# Shaping a minibinder for YybR

The target is the putative HTH-type transcriptional regulator YybR from Anaerolineaceae.

Target sequence: MTEIVKEERCPVEAVAEIIARKWVSLILRDLANGPQRFGQLEHSIKASPRILSMRLQELESDGLITRQVFAEVPPRTEYTLTDRGQLLIPLIDAMRQVGKDFI

Starting binder: DPSIAGLSEEQVERLVAVFRRMVEEVRRFGRSSGSPERERLAREFIELVREILEAMVEQLEDPELAERMRAMIREIFQ

A model of the two together, with the target as the first chain:
């Protein structure tokens, strides 16, 4: 059995909290196109670098993305979706369609 | 979360169709690599979607429409 979560939680509330954070849907959608560097995400997303960094750290902590540092001059960091992160994209799309069609 | 309490039957059918398409996509993802972990994650995610839809059913004011929506949900997840 995978040790993803030990304690019982309402999974609907946990997912809703994640997808409601500003910029999360845009970050995940950009990463669906493949690994992205911080600068590529910063160019695509209008969040300040500080806020973007915080969101990326939160997504990494939640197991939705991974971060890899390449030893270059200067060093390069890439972010990649995990399988769990990839699965949130169709849910976000579905929730947006529902909100658009029924509000 | 949007309120669906007053939706018509046609609107409920369209809402369910959105989630049906999403479940089909998640199932495809689970099968795409032959990975048992991906299959398990897909199944867990599909169960989450079932819970979301059941919570939406509880918001419907019309009990006959709620029962029809439950039937549609069962079809997706059989």
């Amino acid at each position: 059995m995978t040790e993803i979560v030990k304690e019982e939680r309402c999974p609907v509330e946990a997912v809703a909290e994640i997808i409601a954070r500003k910029w999360v849907s845009l970050i995940l959608r950009d990463l669906a196109n493949g690994p992205q560097r911080f600068g590529q995400l910063e160019h695509s997303i209008k969040a300040s670098p500080r806020i973007l960094s915080m969101r990326l750290q939160e997504l990494e902590s939640d197991g939705l993305i991974t971060r890899q540092v390449f030893a270059e001059v200067p060093p390069r960091t890439e972010y990649t979706l995990t399988d769990r992160g990839q699965l949130l994209i169709p849910l976000i799309d579905a929730m947006r369609q529902v909100g658009k069609d029924f509000i | 979360d949007p309120s669906i309490a007053g939706l018509s039957e046609e609107q409920v059918e369209r809402l369910v169709a959105v989630f049906r398409r999403m479940v089909e996509e998640v199932r495809r993802f689970g099968r795409s690599s032959g990975s048992p972990e991906r299959e398990r994650l897909a199944r867990e995610f599909i169960e989450l979607v079932r819970e979301i839809l059941e919570a939406m059913v509880e918001q419907l004011e019309d009990p006959e429409l709620a029962e029809r929506m439950r039937a549609m949900i069962r079809e997706i997840f059989q």

All structures and outcomes here come from computation, not measurement.

## The binder's helices and their edges

With the starting binder as our reference, what happens if its Glu51→Gln replacement removes a charge from helix 2?

Result: The replacement is predicted to be tolerated. Glu51 only grazes target Pro11 and Val12, while the similarly sized glutamine rests against Val12. Binder Glu25 loses contact with target Pro90. With no net advantage, the reference stays.

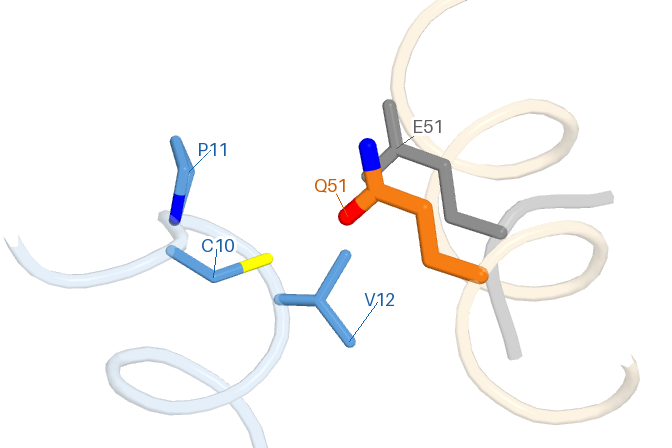
Glu51→Gln beside target Cys10, Pro11 and Val12, with the old side chain gray, the new one orange and target residues blue. Here and below, any dashes link polar atoms that lie close in one sampled model; only those that persist from model to model count as bonds in the text.

What about adding a charge to that helix, with Leu41→Glu?

Result: This design comes out far behind in the prediction. Leu41 lightly touches target Ile4, Asp83, Arg84 and Leu87, and the variant has no reliable placement. A carboxylate may be unwelcome between acidic Asp83 and nonpolar Leu87.

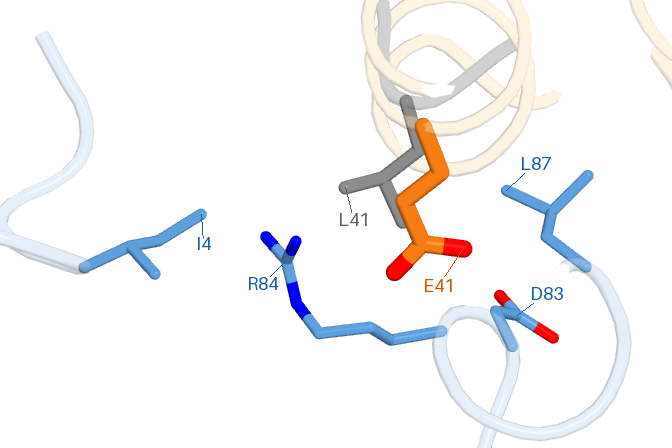
Leu41→Glu, overlaid on the reference pose, near target Ile4, Asp83, Arg84 and Leu87.

On helix 1, does Arg14→Lys, one positive side chain for another, matter?

Result: The prediction is about level, so Arg14 stays. Either residue lies against target Phe102, as their long hydrocarbon stems allow. Binder Arg40, Leu41 and Glu44 gain contacts with target Glu3, without evident benefit.

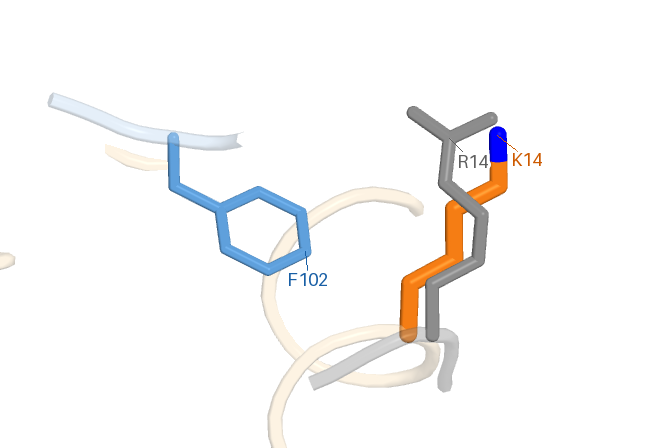
Arg14→Lys beside target Phe102.

How does a design fare with Val18→Leu and Met22→Glu on helix 1, plus Arg40→Met and Glu44→Arg on helix 2?

Result: The combination is predicted to be severely damaging, and its pose is uncertain. In the reference, Val18 meets target Ala94 and Gln97, Met22 covers target Pro90, Leu91 and Ala94, Arg40 hydrogen-bonds to target Thr2, and Glu44 brushes target Ile4 and Arg84. Burying a charge at position 22 is a plausible cause, though not isolated here.

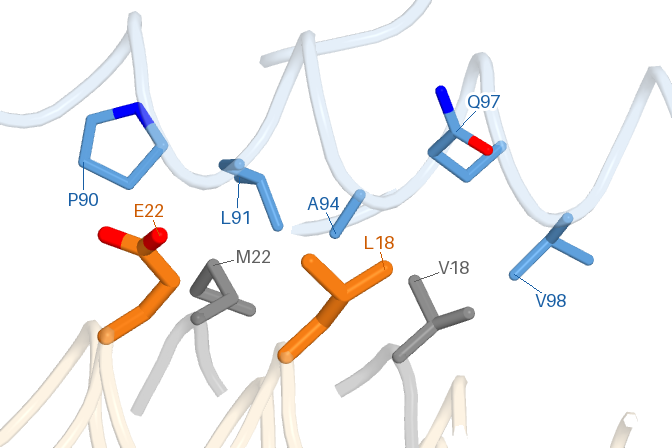
Met22→Glu and Val18→Leu near target Pro90, Leu91, Ala94, Gln97 and Val98.

## Around the target's Val12 and Leu91

What does a shorter side chain do on helix 2, with Leu48→Val?

Result: The design comes out behind in the prediction. Leu48 spans target Pro11, Val12 and Val15, whereas valine loses Val12, probably for lack of reach. Packing against target Asp83, Pro90 and Ala94 also thins elsewhere.

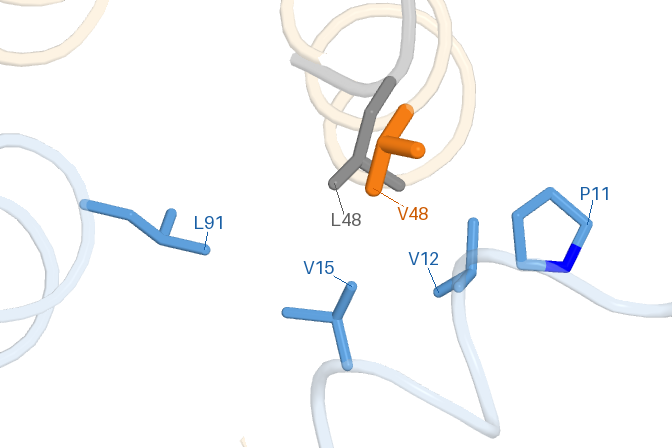
Leu48→Val among target Pro11, Val12, Val15 and Leu91.

What if helix 2 takes Arg38→Gln, Leu41→Glu, Phe45→Gly and Ile52→Trp together?

Result: The prediction puts this design far behind, with no dependable complex. It removes Arg38's salt bridge to target Asp83 and Phe45's ring from target Leu87, Leu88 and Leu91, and adds bulk where Ile52 meets target Val12 and Leu91. Any of these could hurt, but Leu41→Glu causes a large setback even alone.

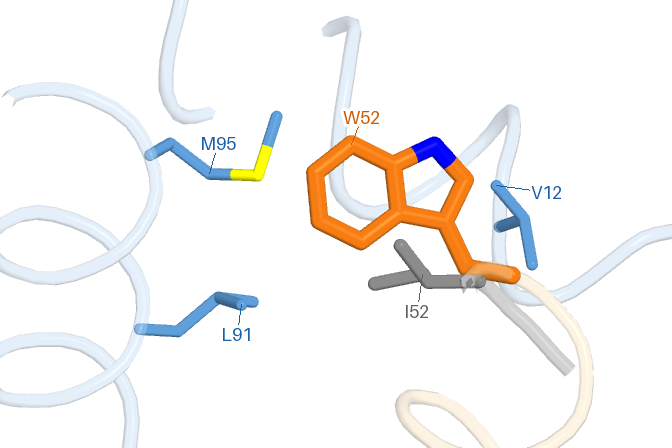
Ile52→Trp, overlaid on the reference pose, near target Val12, Leu91 and Met95.

How is a large ring received one position earlier, with Glu51→Trp?

Result: It is predicted to be tolerated, and the reference is unchanged. Tryptophan leans on target Val12, which glutamate hardly reaches. Binder Leu41 gains target Asp83, while Phe45 trades target Leu91 for Arg84. Position 51 appears to be a permissive edge.

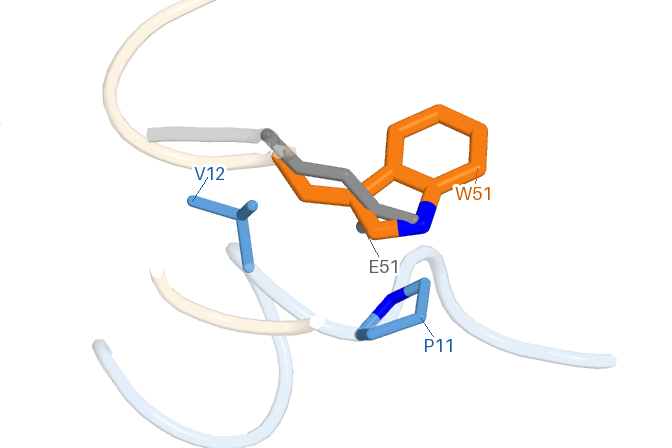
Glu51→Trp beside target Pro11 and Val12.

And an aromatic ring within the interface, with Leu48→Phe?

Result: The designs come out roughly even in the prediction, so leucine stays. Phenylalanine keeps target Pro11, Val12 and Val15 covered, although binder Arg38 loses its packing against target Asp83. Compared with valine, this suggests that spanning the patch matters more than exact shape.

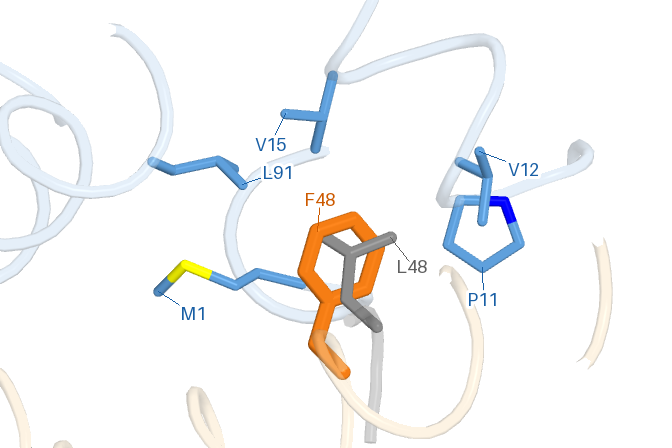
Leu48→Phe among target Met1, Pro11, Val12, Val15 and Leu91.

What follows from combining Met22→Glu, Arg38→Glu, Arg40→Ser and Glu44→Asn?

Result: These replacements are predicted to be very damaging, leaving no trustworthy pose. Glutamate again replaces the methionine over target Pro90, Leu91 and Ala94, and another acid replaces the salt-bridge partner of target Asp83. Buried charge and repulsion are both plausible, and the old contacts of positions 40 and 44 with target Thr2, Ile4 and Arg84 may also suffer.

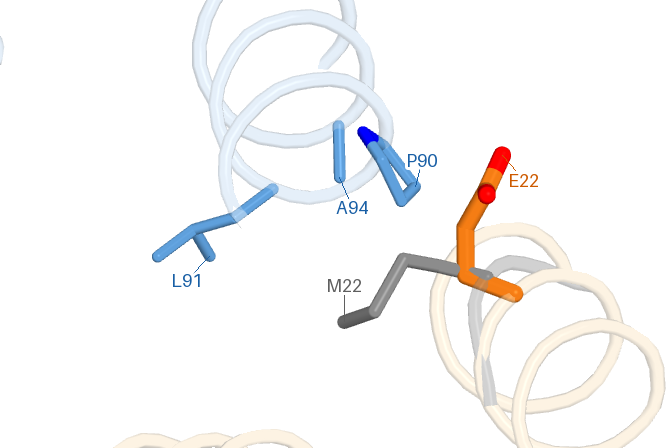
Met22→Glu, overlaid on the reference pose, near target Pro90, Leu91 and Ala94.

## From the target's Ile103 back along its helix

In the binder's opening loop, what does Pro2→Arg do?

Result: It is predicted to be advantageous, and this design becomes the reference. Both residues contact target Ile103, but binder Ile4 now joins in. Farther away, Leu41 settles against target Asp83, and Glu44 forms a salt bridge with target Arg84. Releasing proline's backbone constraint may let the loop fit better.

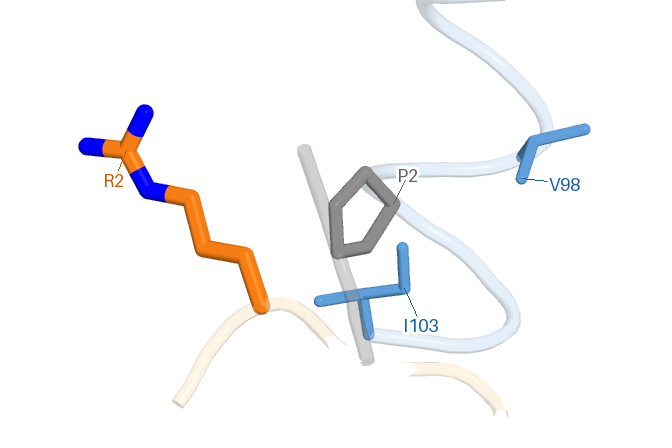
Pro2→Arg near target Val98 and Ile103.

With Arg2 in place, how do Asp1→Ser, Val18→Ala, Arg38→Trp and Leu48→Val fare?

Result: The design falls far behind in the prediction and cannot be placed with confidence. Asp1 only skims target Ile103, but the other replacements trim side chains facing target Ala94, Gln97 and the Val12 patch, and remove the charge paired with target Asp83. These costs may add up.

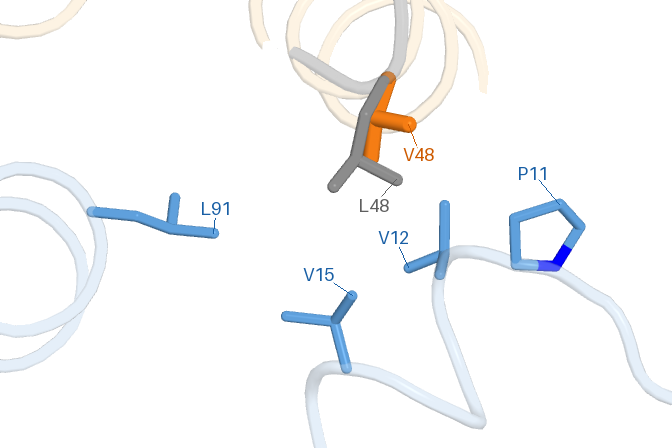
Leu48→Val, overlaid on the reference pose, near target Pro11, Val12, Val15 and Leu91.

What happens when Phe45→Met exchanges a rigid ring for a flexible chain on helix 2?

Result: Methionine comes out ahead in the prediction and joins Arg2 in the new reference. Phe45 in the outgoing reference contacts target Leu87 and Leu88. Met45 also reaches target Leu91, although binder Leu41 eases away from target Asp83. A flexible nonpolar chain may fit between these leucines more easily.

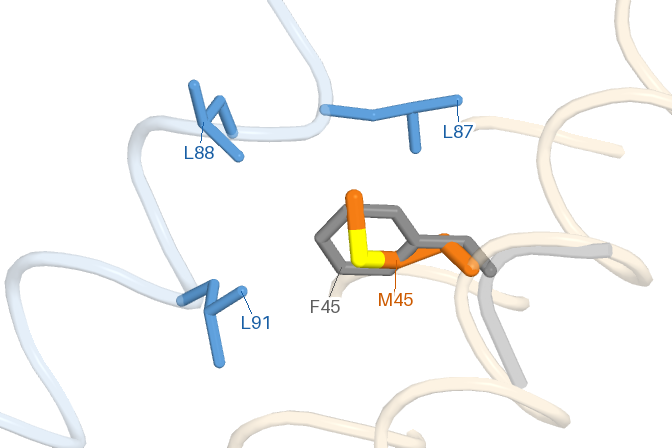
Phe45→Met among target Leu87, Leu88 and Leu91.

Where do Val18→Ala, Leu41→Glu, Leu48→Val and Glu51→Arg take this reference?

Result: The set is predicted to be heavily damaging, and no convincing pose emerges. It repeats the acid near target Asp83 and the shortening at the target's Val12 patch, each already unfavorable alone. The effects of trimming Val18 beside target Ala94 and reversing the charge at peripheral position 51 cannot be separated from these.

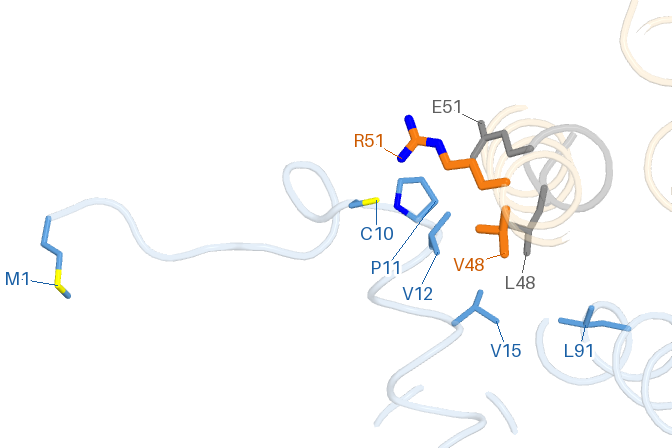
Leu48→Val and Glu51→Arg near target Pro11, Val12, Val15 and Leu91.

What about Ser8→Thr in the loop, Met22→Ala and Glu25→Arg on helix 1, and Glu51→Gln?

Result: This design comes out ahead in the prediction, and all four replacements enter the reference. Arg25 keeps the contact with target Pro90 and adds a salt bridge to target Asp93. Ala22 retains target Pro90 but gives up Leu91 and Ala94, while binder Ala42 and Leu48 gain target Leu87 and Leu91, respectively. Position 8 still has no steady partner, and position 51 still grazes target Pro11 and Val12. The salt bridge and repacking are likely explanations, but neither is tested alone.

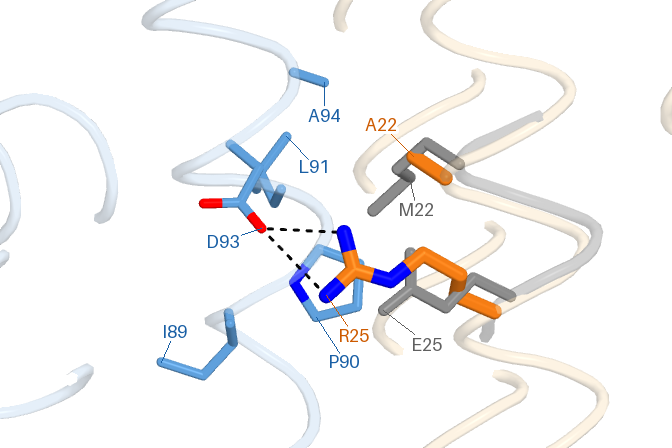
Met22→Ala and Glu25→Arg near target Ile89, Pro90, Leu91, Asp93 and Ala94.

## Helix 2 and the opening loop

Farther along helix 2, does Glu58→Ala change anything?

Result: The replacement is predicted to be tolerated and is not carried forward. Neither side chain has a lasting target contact, which fits the even outcome.

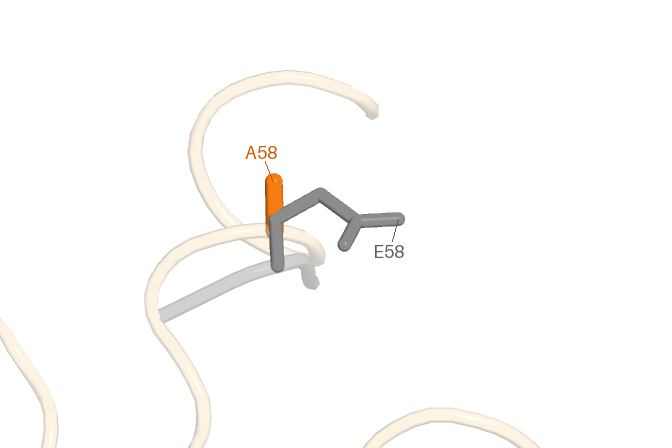
Glu58→Ala, with no target residue close enough to draw.

How does the loop respond to Arg2→Lys?

Result: The prediction is essentially unchanged, and Arg2 stays. Lysine rests on target Ile103 as arginine does, suggesting that arginine's particular head group is dispensable.

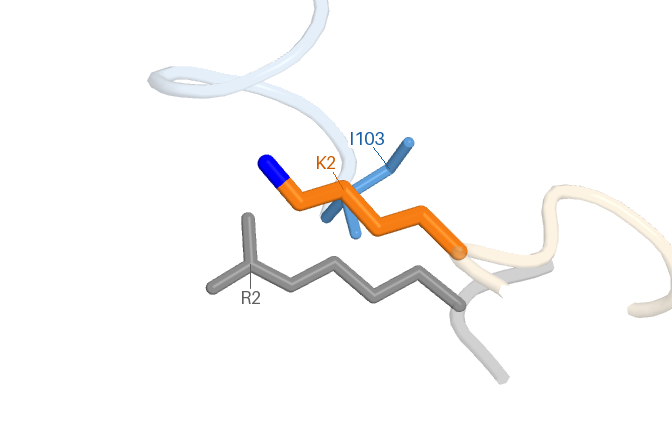
Arg2→Lys beside target Ile103.

What comes of Arg2→His together with Leu41→Met, Glu44→Met and Leu48→Asp?

Result: The prediction places this design behind the reference. His2 keeps target Ile103, Met41 presses closer to target Asp83, and Met44 loses a faint contact with target Arg84. Asp48 keeps target Pro11, which binder Gln51 now also meets, but loses Val12, Val15 and Leu91. A short, charged residue on this nonpolar patch is the likeliest cause, though the others may contribute.

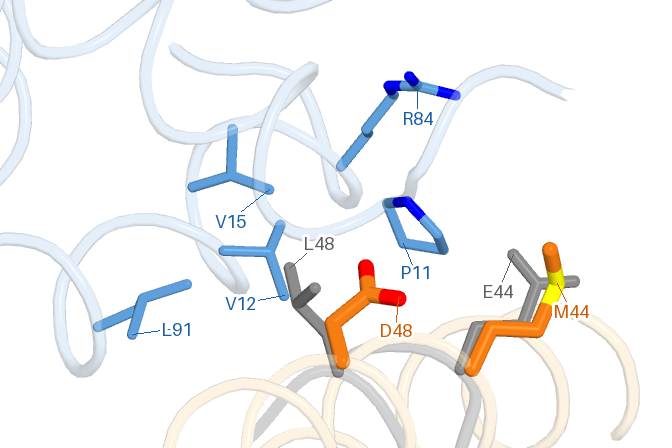
Leu48→Asp and Glu44→Met near target Pro11, Val12, Val15, Arg84 and Leu91.

What does a smaller, more polar residue do in the binder's loop, with Ile4→Thr?

Result: It is predicted to be damaging, so isoleucine stays. Binder Ile4 lies against target Ile103, whereas threonine holds no steady contact. Even this outlying hydrophobic pairing seems to count.

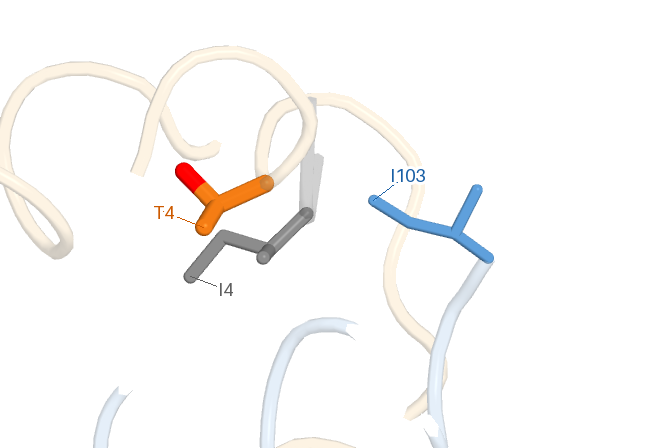
Binder Ile4→Thr near target Ile103.

## The whole interface

The best design carries Pro2→Arg, Ser8→Thr, Met22→Ala, Glu25→Arg, Phe45→Met and Glu51→Gln. It comes out far ahead of the start in the prediction, with a confidently modelled interface.

Final binder: DRSIAGLTEEQVERLVAVFRRAVERVRRFGRSSGSPERERLAREMIELVRQILEAMVEQLEDPELAERMRAMIREIFQ

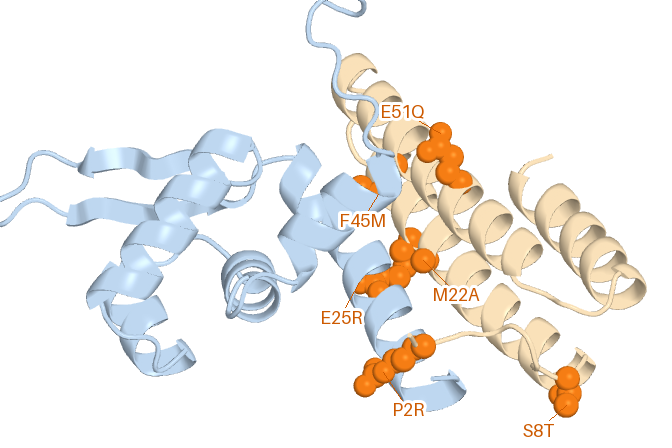
The final complex, with the target pale blue, the binder pale orange and side chains that differ from the start as orange spheres.

The predictions favor continuous nonpolar cover of this target. On helix 2, that means flexible Met45 among target Leu87, Leu88 and Leu91, and leucine or phenylalanine at 48 across target Pro11, Val12 and Val15, with Ile52 alongside. In the loop, they favor hydrophobic Ile4 and arginine or lysine at 2 against target Ile103. Binder Leu15, Val18, Phe19, Val26 and Phe29 line the target's C-terminal helix, although none is tested alone.

At the rim, the favored design pairs Arg25 and Arg38 with target Asp93 and Asp83, and it accommodates alanine at 22. Binder positions 14, 51 and 58 allow some freedom. The predictions argue against glutamate at 41, a short side chain at 48 and threonine at 4, and, on the evidence of combined replacements only, against an acid at 22 or the loss of Arg38.